The target is a cysteine methyltransferase.

Target sequence: MFLDSFFDRVYRLVKKIPRGKVASYGQIAWMLDSPRAARQVGWAMRRSPKGLPWQRVVRADGSIAVGVDGGVCRALLEAEGVLFLPDGRVDMRACRWNGKG

Starting antibody Fv, numbered sequentially along each chain: VH: QVQLVQSGAEVKKPGASVKVSCKASGYTSTDYTINWMRQAPGQGLEWMGWIDSKPGTPTYADKFQGRVTFTLDTSISTAYMELSRLRSDDTAVYYCARGVKSRSIALILKWGQGTLVTVSS VL: DVVMTQSPLSLPVTLGQPASISCRSSQSLLRSNGNDLLHWYLQKPGQSPQLLIYLAANLLWGVPDRFSGSGSGTDFTLKISRVEAEDVGVYYCMQSRQVPFTFGQGTKLEIK

All structures here are computed models of the complex, and every binding outcome is a prediction drawn from them, not a measurement.

## Mutant 1: VH Leu109Asp

VH Leu109Asp, in CDR-H3, is predicted to weaken binding greatly. The leucine rests against target Ala75, whereas the mutant cannot be placed reliably on the target. A carboxylate is probably costly to bury against this nonpolar patch of helix, and leucine stays.

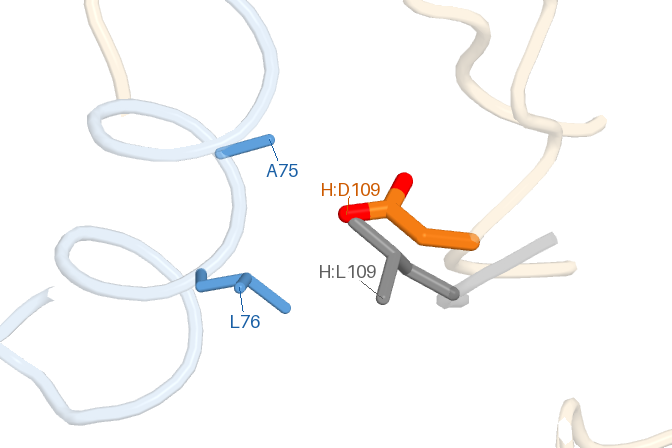
VH Leu109Asp, with the old side chain in gray, the new one in orange, and target Ala75 and Leu76 in blue. These views use one predicted model apiece and draw its polar contacts as dashes; a bond that most other predictions lack is treated as absent in the text.

## Mutant 2: VH Thr33Ile and VL Asn58Gln

Pairing VH Thr33Ile in CDR-H1 with VL Asn58Gln in CDR-L2 leaves predicted binding essentially unchanged. Neither residue at VH 33 engages the target steadily, and the glutamine loses asparagine's contact with target Gly51. Hydrogen bonds also shift, perhaps in compensation: VH Thr28 trades target Glu78 for the backbone of target Phe84, and VH Ser29 gains one to target Arg74. Neither substitution is kept.

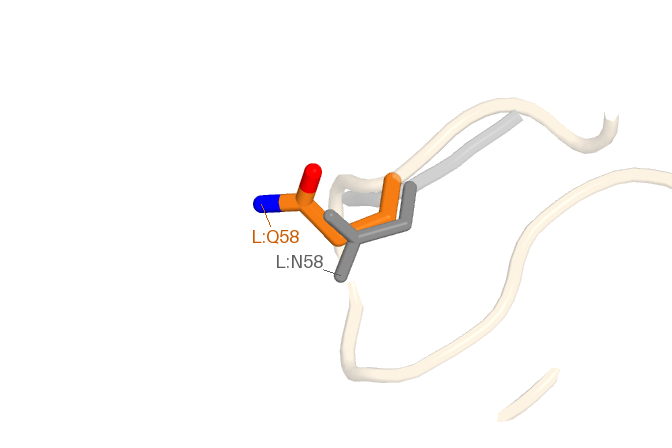
VL Asn58Gln, with the old binder laid onto the new pose and no target residue close enough to draw.

## Mutant 3: VH Ser104Tyr and VL Ala56Tyr

With VH Ser104Tyr in CDR-H3 and VL Ala56Tyr in CDR-L2, predicted binding is about the same. The VH tyrosine gives up serine's marginal contact with target Asp69. The VL tyrosine settles against target Lys50, but VL Ala57 loses that lysine, suggesting an even trade. The parent sequence stands.

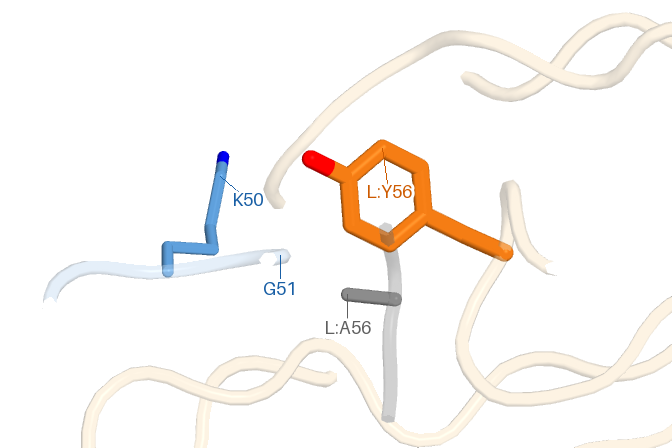
VL Ala56Tyr beside target Lys50 and Gly51.

## Mutant 4: VL Leu55Phe and Leu60Asp

VL Leu55Phe and Leu60Asp, both in CDR-L2, reduce predicted binding and are dropped. In the parent sequence, VL Leu55 only grazes target Lys50 and VL Leu60 has no consistent partner. The mutant gives no dependable model, so the cause could be the larger ring, the new charge or both.

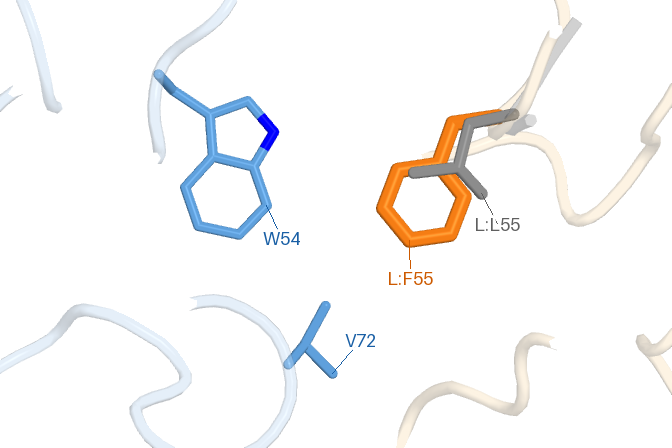
VL Leu55Phe with target Trp54 and Val72.

## Mutant 5: VL Ala56Tyr

On its own, VL Ala56Tyr is predicted to make little difference to binding. The ring lies against target Lys50, which alanine scarcely reaches, but covering more of this flexible side chain apparently adds little. Alanine stays.

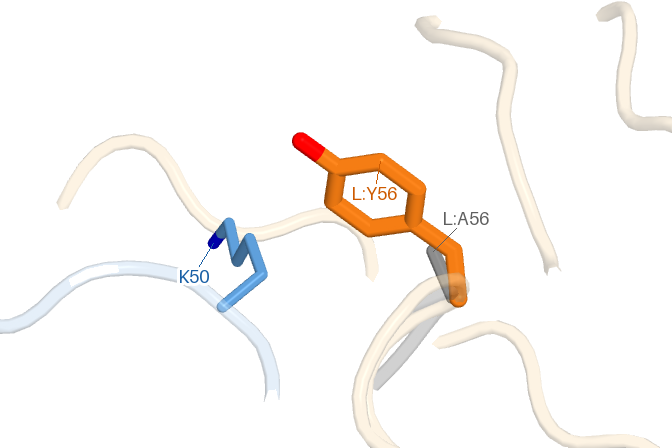
VL Ala56Tyr and target Lys50, with the old binder superposed on the new pose.

## Mutant 6: VH Ser102Asn and Ile105Tyr

Combining VH Ser102Asn and Ile105Tyr in CDR-H3 sharply reduces predicted binding. The serine hydrogen-bonds to target Asp69 and the isoleucine meets target Val72; with both enlarged, no convincing pose emerges. The loop may fit too closely for extra bulk, though neither substitution can be blamed individually. Both are discarded.

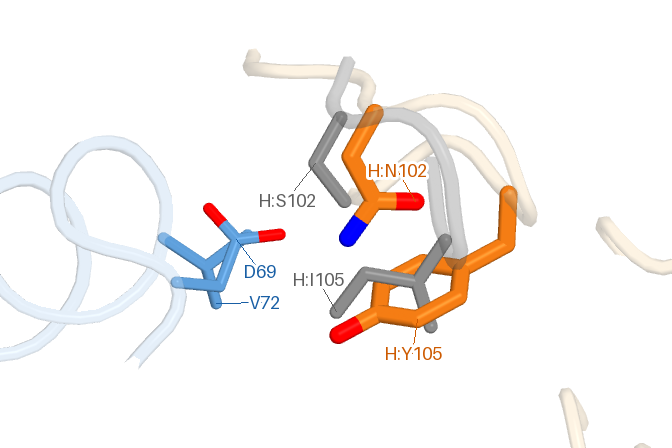
VH Ile105Tyr and Ser102Asn near target Asp69 and Val72, with the mutant laid onto the earlier design's pose.

## Mutant 7: VL Asn58Ser

VL Asn58Ser leaves predicted binding about where it was. Asparagine's packing against target Gly51 gives way to a hydrogen bond with that glycine's backbone. Either small polar residue seems to suit this target loop, and asparagine is retained.

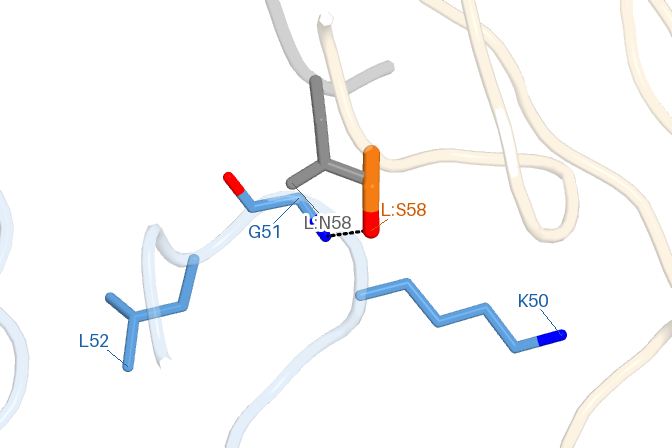
VL Asn58Ser alongside target Lys50, Gly51 and Leu52.

## Mutant 8: VL Trp61Tyr

For VL Trp61Tyr, in CDR-L2, predicted binding is essentially unchanged. Tryptophan lies against target Arg19 and Glu80, and tyrosine against target Arg19 and Arg56. Either aromatic ring can plausibly support these long charged side chains. The parent sequence keeps tryptophan.

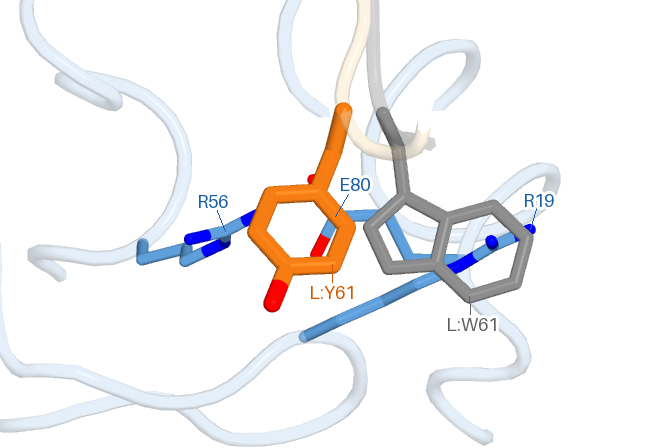
VL Trp61Tyr with target Arg19, Arg56 and Glu80, the old binder overlaid on the new pose.

## Mutant 9: VL Asn35His

VL Asn35His, in CDR-L1, is predicted to strengthen binding and enters the parent sequence. Neither side chain holds a steady contact with the target, but VL Asn58 gains a hydrogen bond to the backbone of target Leu52. The benefit may be indirect, through the seating of the neighboring loops.

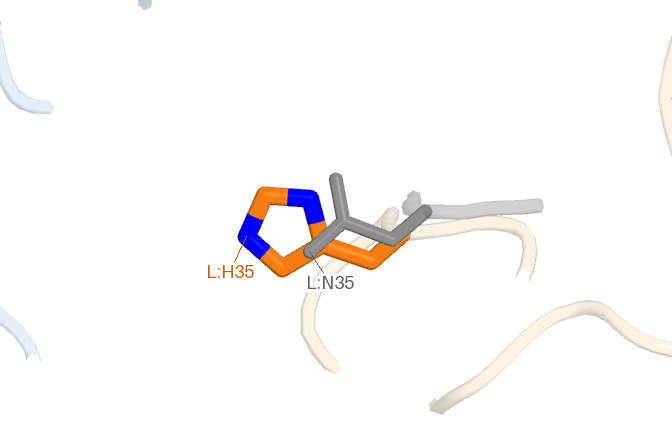
VL Asn35His, with no target residue near enough to show.

## Mutant 10: VL Asn58Gly

VL Asn58Gly has no appreciable effect on predicted binding. Glycine forfeits the hydrogen bonds to the backbone of target Gly51 and Leu52, and only brushes Gly51. Those bonds thus appear dispensable, which cautions against crediting the Leu52 bond for the previous gain. Glycine is not adopted.

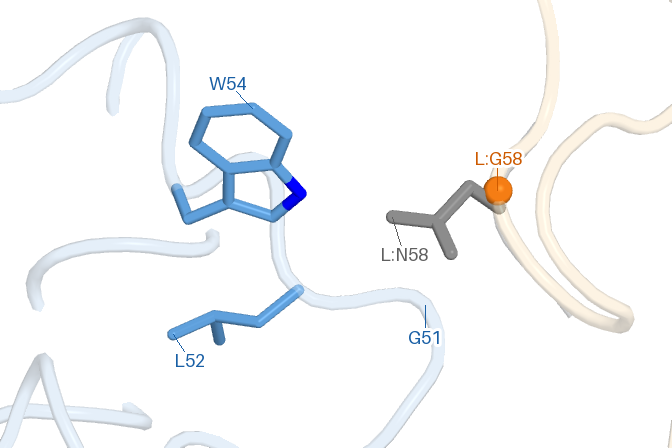
VL Asn58Gly near target Gly51, Leu52 and Trp54.

## Mutant 11: VL Leu60Ala

With VL Leu60Ala, predicted binding is improved, and the substitution is carried forward. Leucine has no stable target contact, while alanine just reaches target Arg19. Elsewhere, the backbone of VH Thr28 gains a hydrogen bond to target Glu78. Trimming the side chain may let the Fv settle differently, since alanine's own contact explains little.

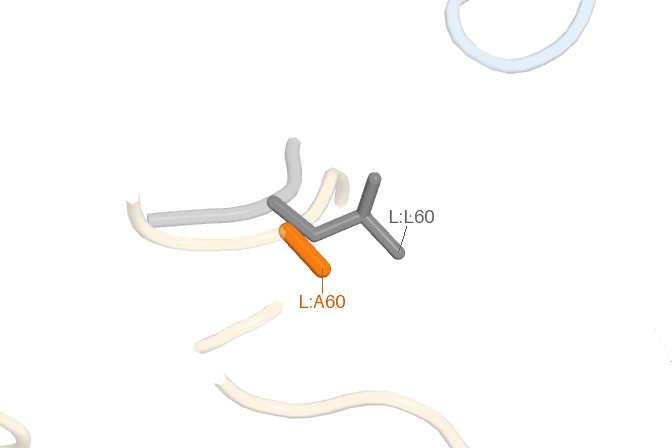
VL Leu60Ala, with no target residue within drawing range.

## Mutant 12: VL Leu59Phe

VL Leu59Phe, in CDR-L2, is roughly neutral for predicted binding. Neither residue engages the target consistently, and VL Trp61 loses its contact with target Glu80 at no evident cost. Leucine remains.

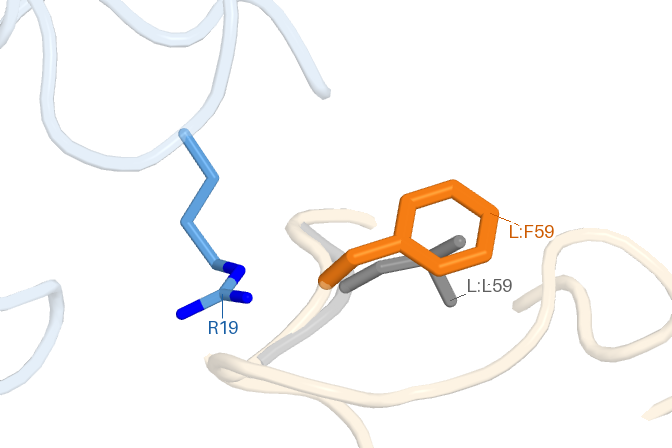
VL Leu59Phe with target Arg19.

## Mutant 13: VH Asp52Ser and Ser104Asn

Together, VH Asp52Ser in CDR-H2 and VH Ser104Asn in CDR-H3 are predicted to strengthen binding, and both join the parent sequence. VH 52 has no steady partner before or after, VH 104 still only skims target Asp69, and the backbone of VL Val63 loses a hydrogen bond to target Arg19. These contacts do not explain the gain, and neither substitution can be credited alone.

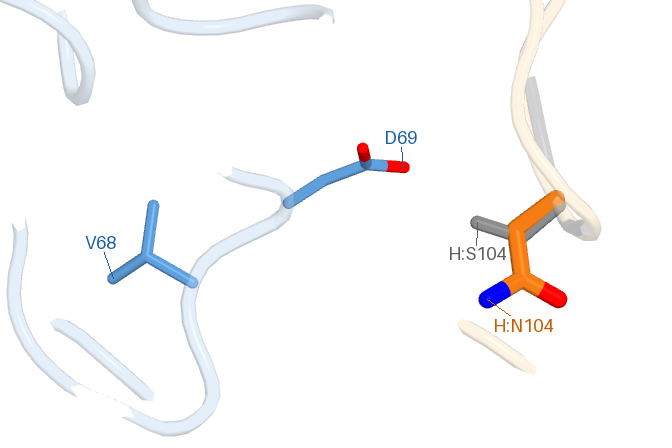
VH Ser104Asn beside target Val68 and Asp69.

## Mutant 14: VL Asn58Tyr

VL Asn58Tyr is predicted to weaken binding and is set aside. The ring spreads over target Lys50, Gly51, Leu52 and Trp54 in place of asparagine's hydrogen bonds. VH Ser29 gains a hydrogen bond to target Glu78, but VH Tyr27 and Leu107 lose their packing against target Glu78 and Leu76, respectively. Since glycine sheds asparagine's bonds harmlessly, the likelier problem is bulk that shifts the Fv.

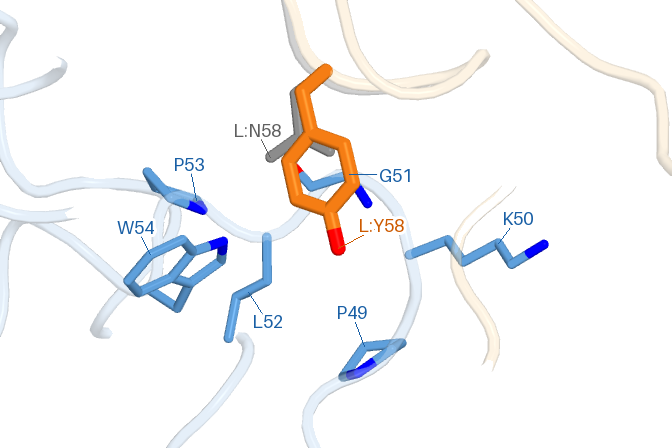
VL Asn58Tyr with the target stretch from Pro49 to Trp54.

## Mutant 15: VL Asp36Trp

After VL Asp36Trp, in CDR-L1, predicted binding is greatly reduced. The aspartate sits against target Lys50 and forms a salt bridge with it, while the mutant finds no reliable pose. Lost charge pairing, added bulk or both are probably responsible, and aspartate stays.

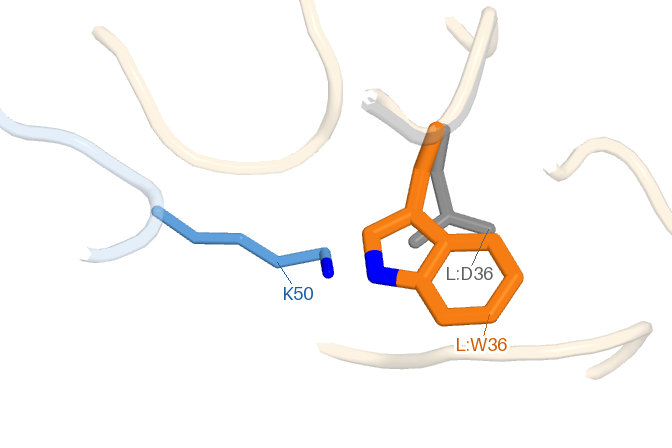
VL Asp36Trp and target Lys50, with the mutant superposed on the earlier design's pose.

## The final design

The best design is mutant 13, which carries VH Asp52Ser and Ser104Asn with VL Asn35His and Leu60Ala. Its interface is modeled confidently, and its predicted binding is far better than that of the start.

Final sequence: VH: QVQLVQSGAEVKKPGASVKVSCKASGYTSTDYTINWMRQAPGQGLEWMGWISSKPGTPTYADKFQGRVTFTLDTSISTAYMELSRLRSDDTAVYYCARGVKSRNIALILKWGQGTLVTVSS VL: DVVMTQSPLSLPVTLGQPASISCRSSQSLLRSNGHDLLHWYLQKPGQSPQLLIYLAANLAWGVPDRFSGSGSGTDFTLKISRVEAEDVGVYYCMQSRQVPFTFGQGTKLEIK

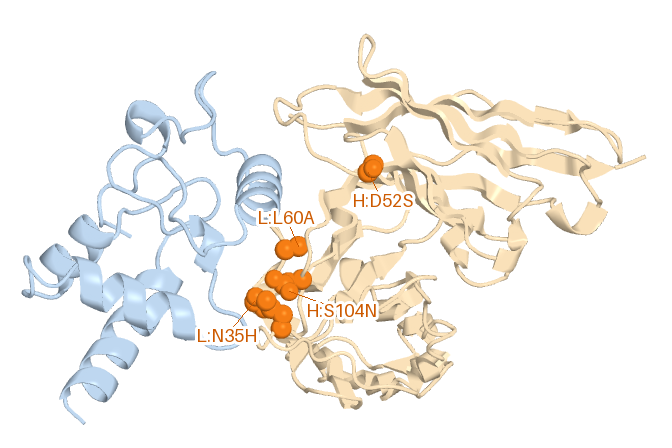
The whole final complex, with the target pale blue, the binder pale orange and side chains that differ from the start as orange spheres.

## What this target wants

The predictions favor aliphatic side chains against the target helix bearing Val72, Ala75 and Leu76, supplied by VH Val100, Ile105, Leu107 and Leu109. Small hydroxyl residues flank this patch: VH Ser102 bonds to target Asp69, and VH Thr28 and Ser29 engage target Arg74 and Glu78, supported by VH Tyr27.

On the VL side, the models favor an acidic residue at 36 to pair with target Lys50, and a small or medium residue at 58 beside target Gly51. VL Tyr54 meets target Gln55 and Leu76, and either tryptophan or tyrosine serves at VL 61.

The predicted gains come from positions with little direct contact: histidine at VL 35, alanine at VL 60, and VH Ser52 with Asn104. The predictions argue against aspartate at VH 109, tryptophan at VL 36, tyrosine at VL 58, enlarging VH 102 and 105 together, and pairing VL Phe55 with Asp60.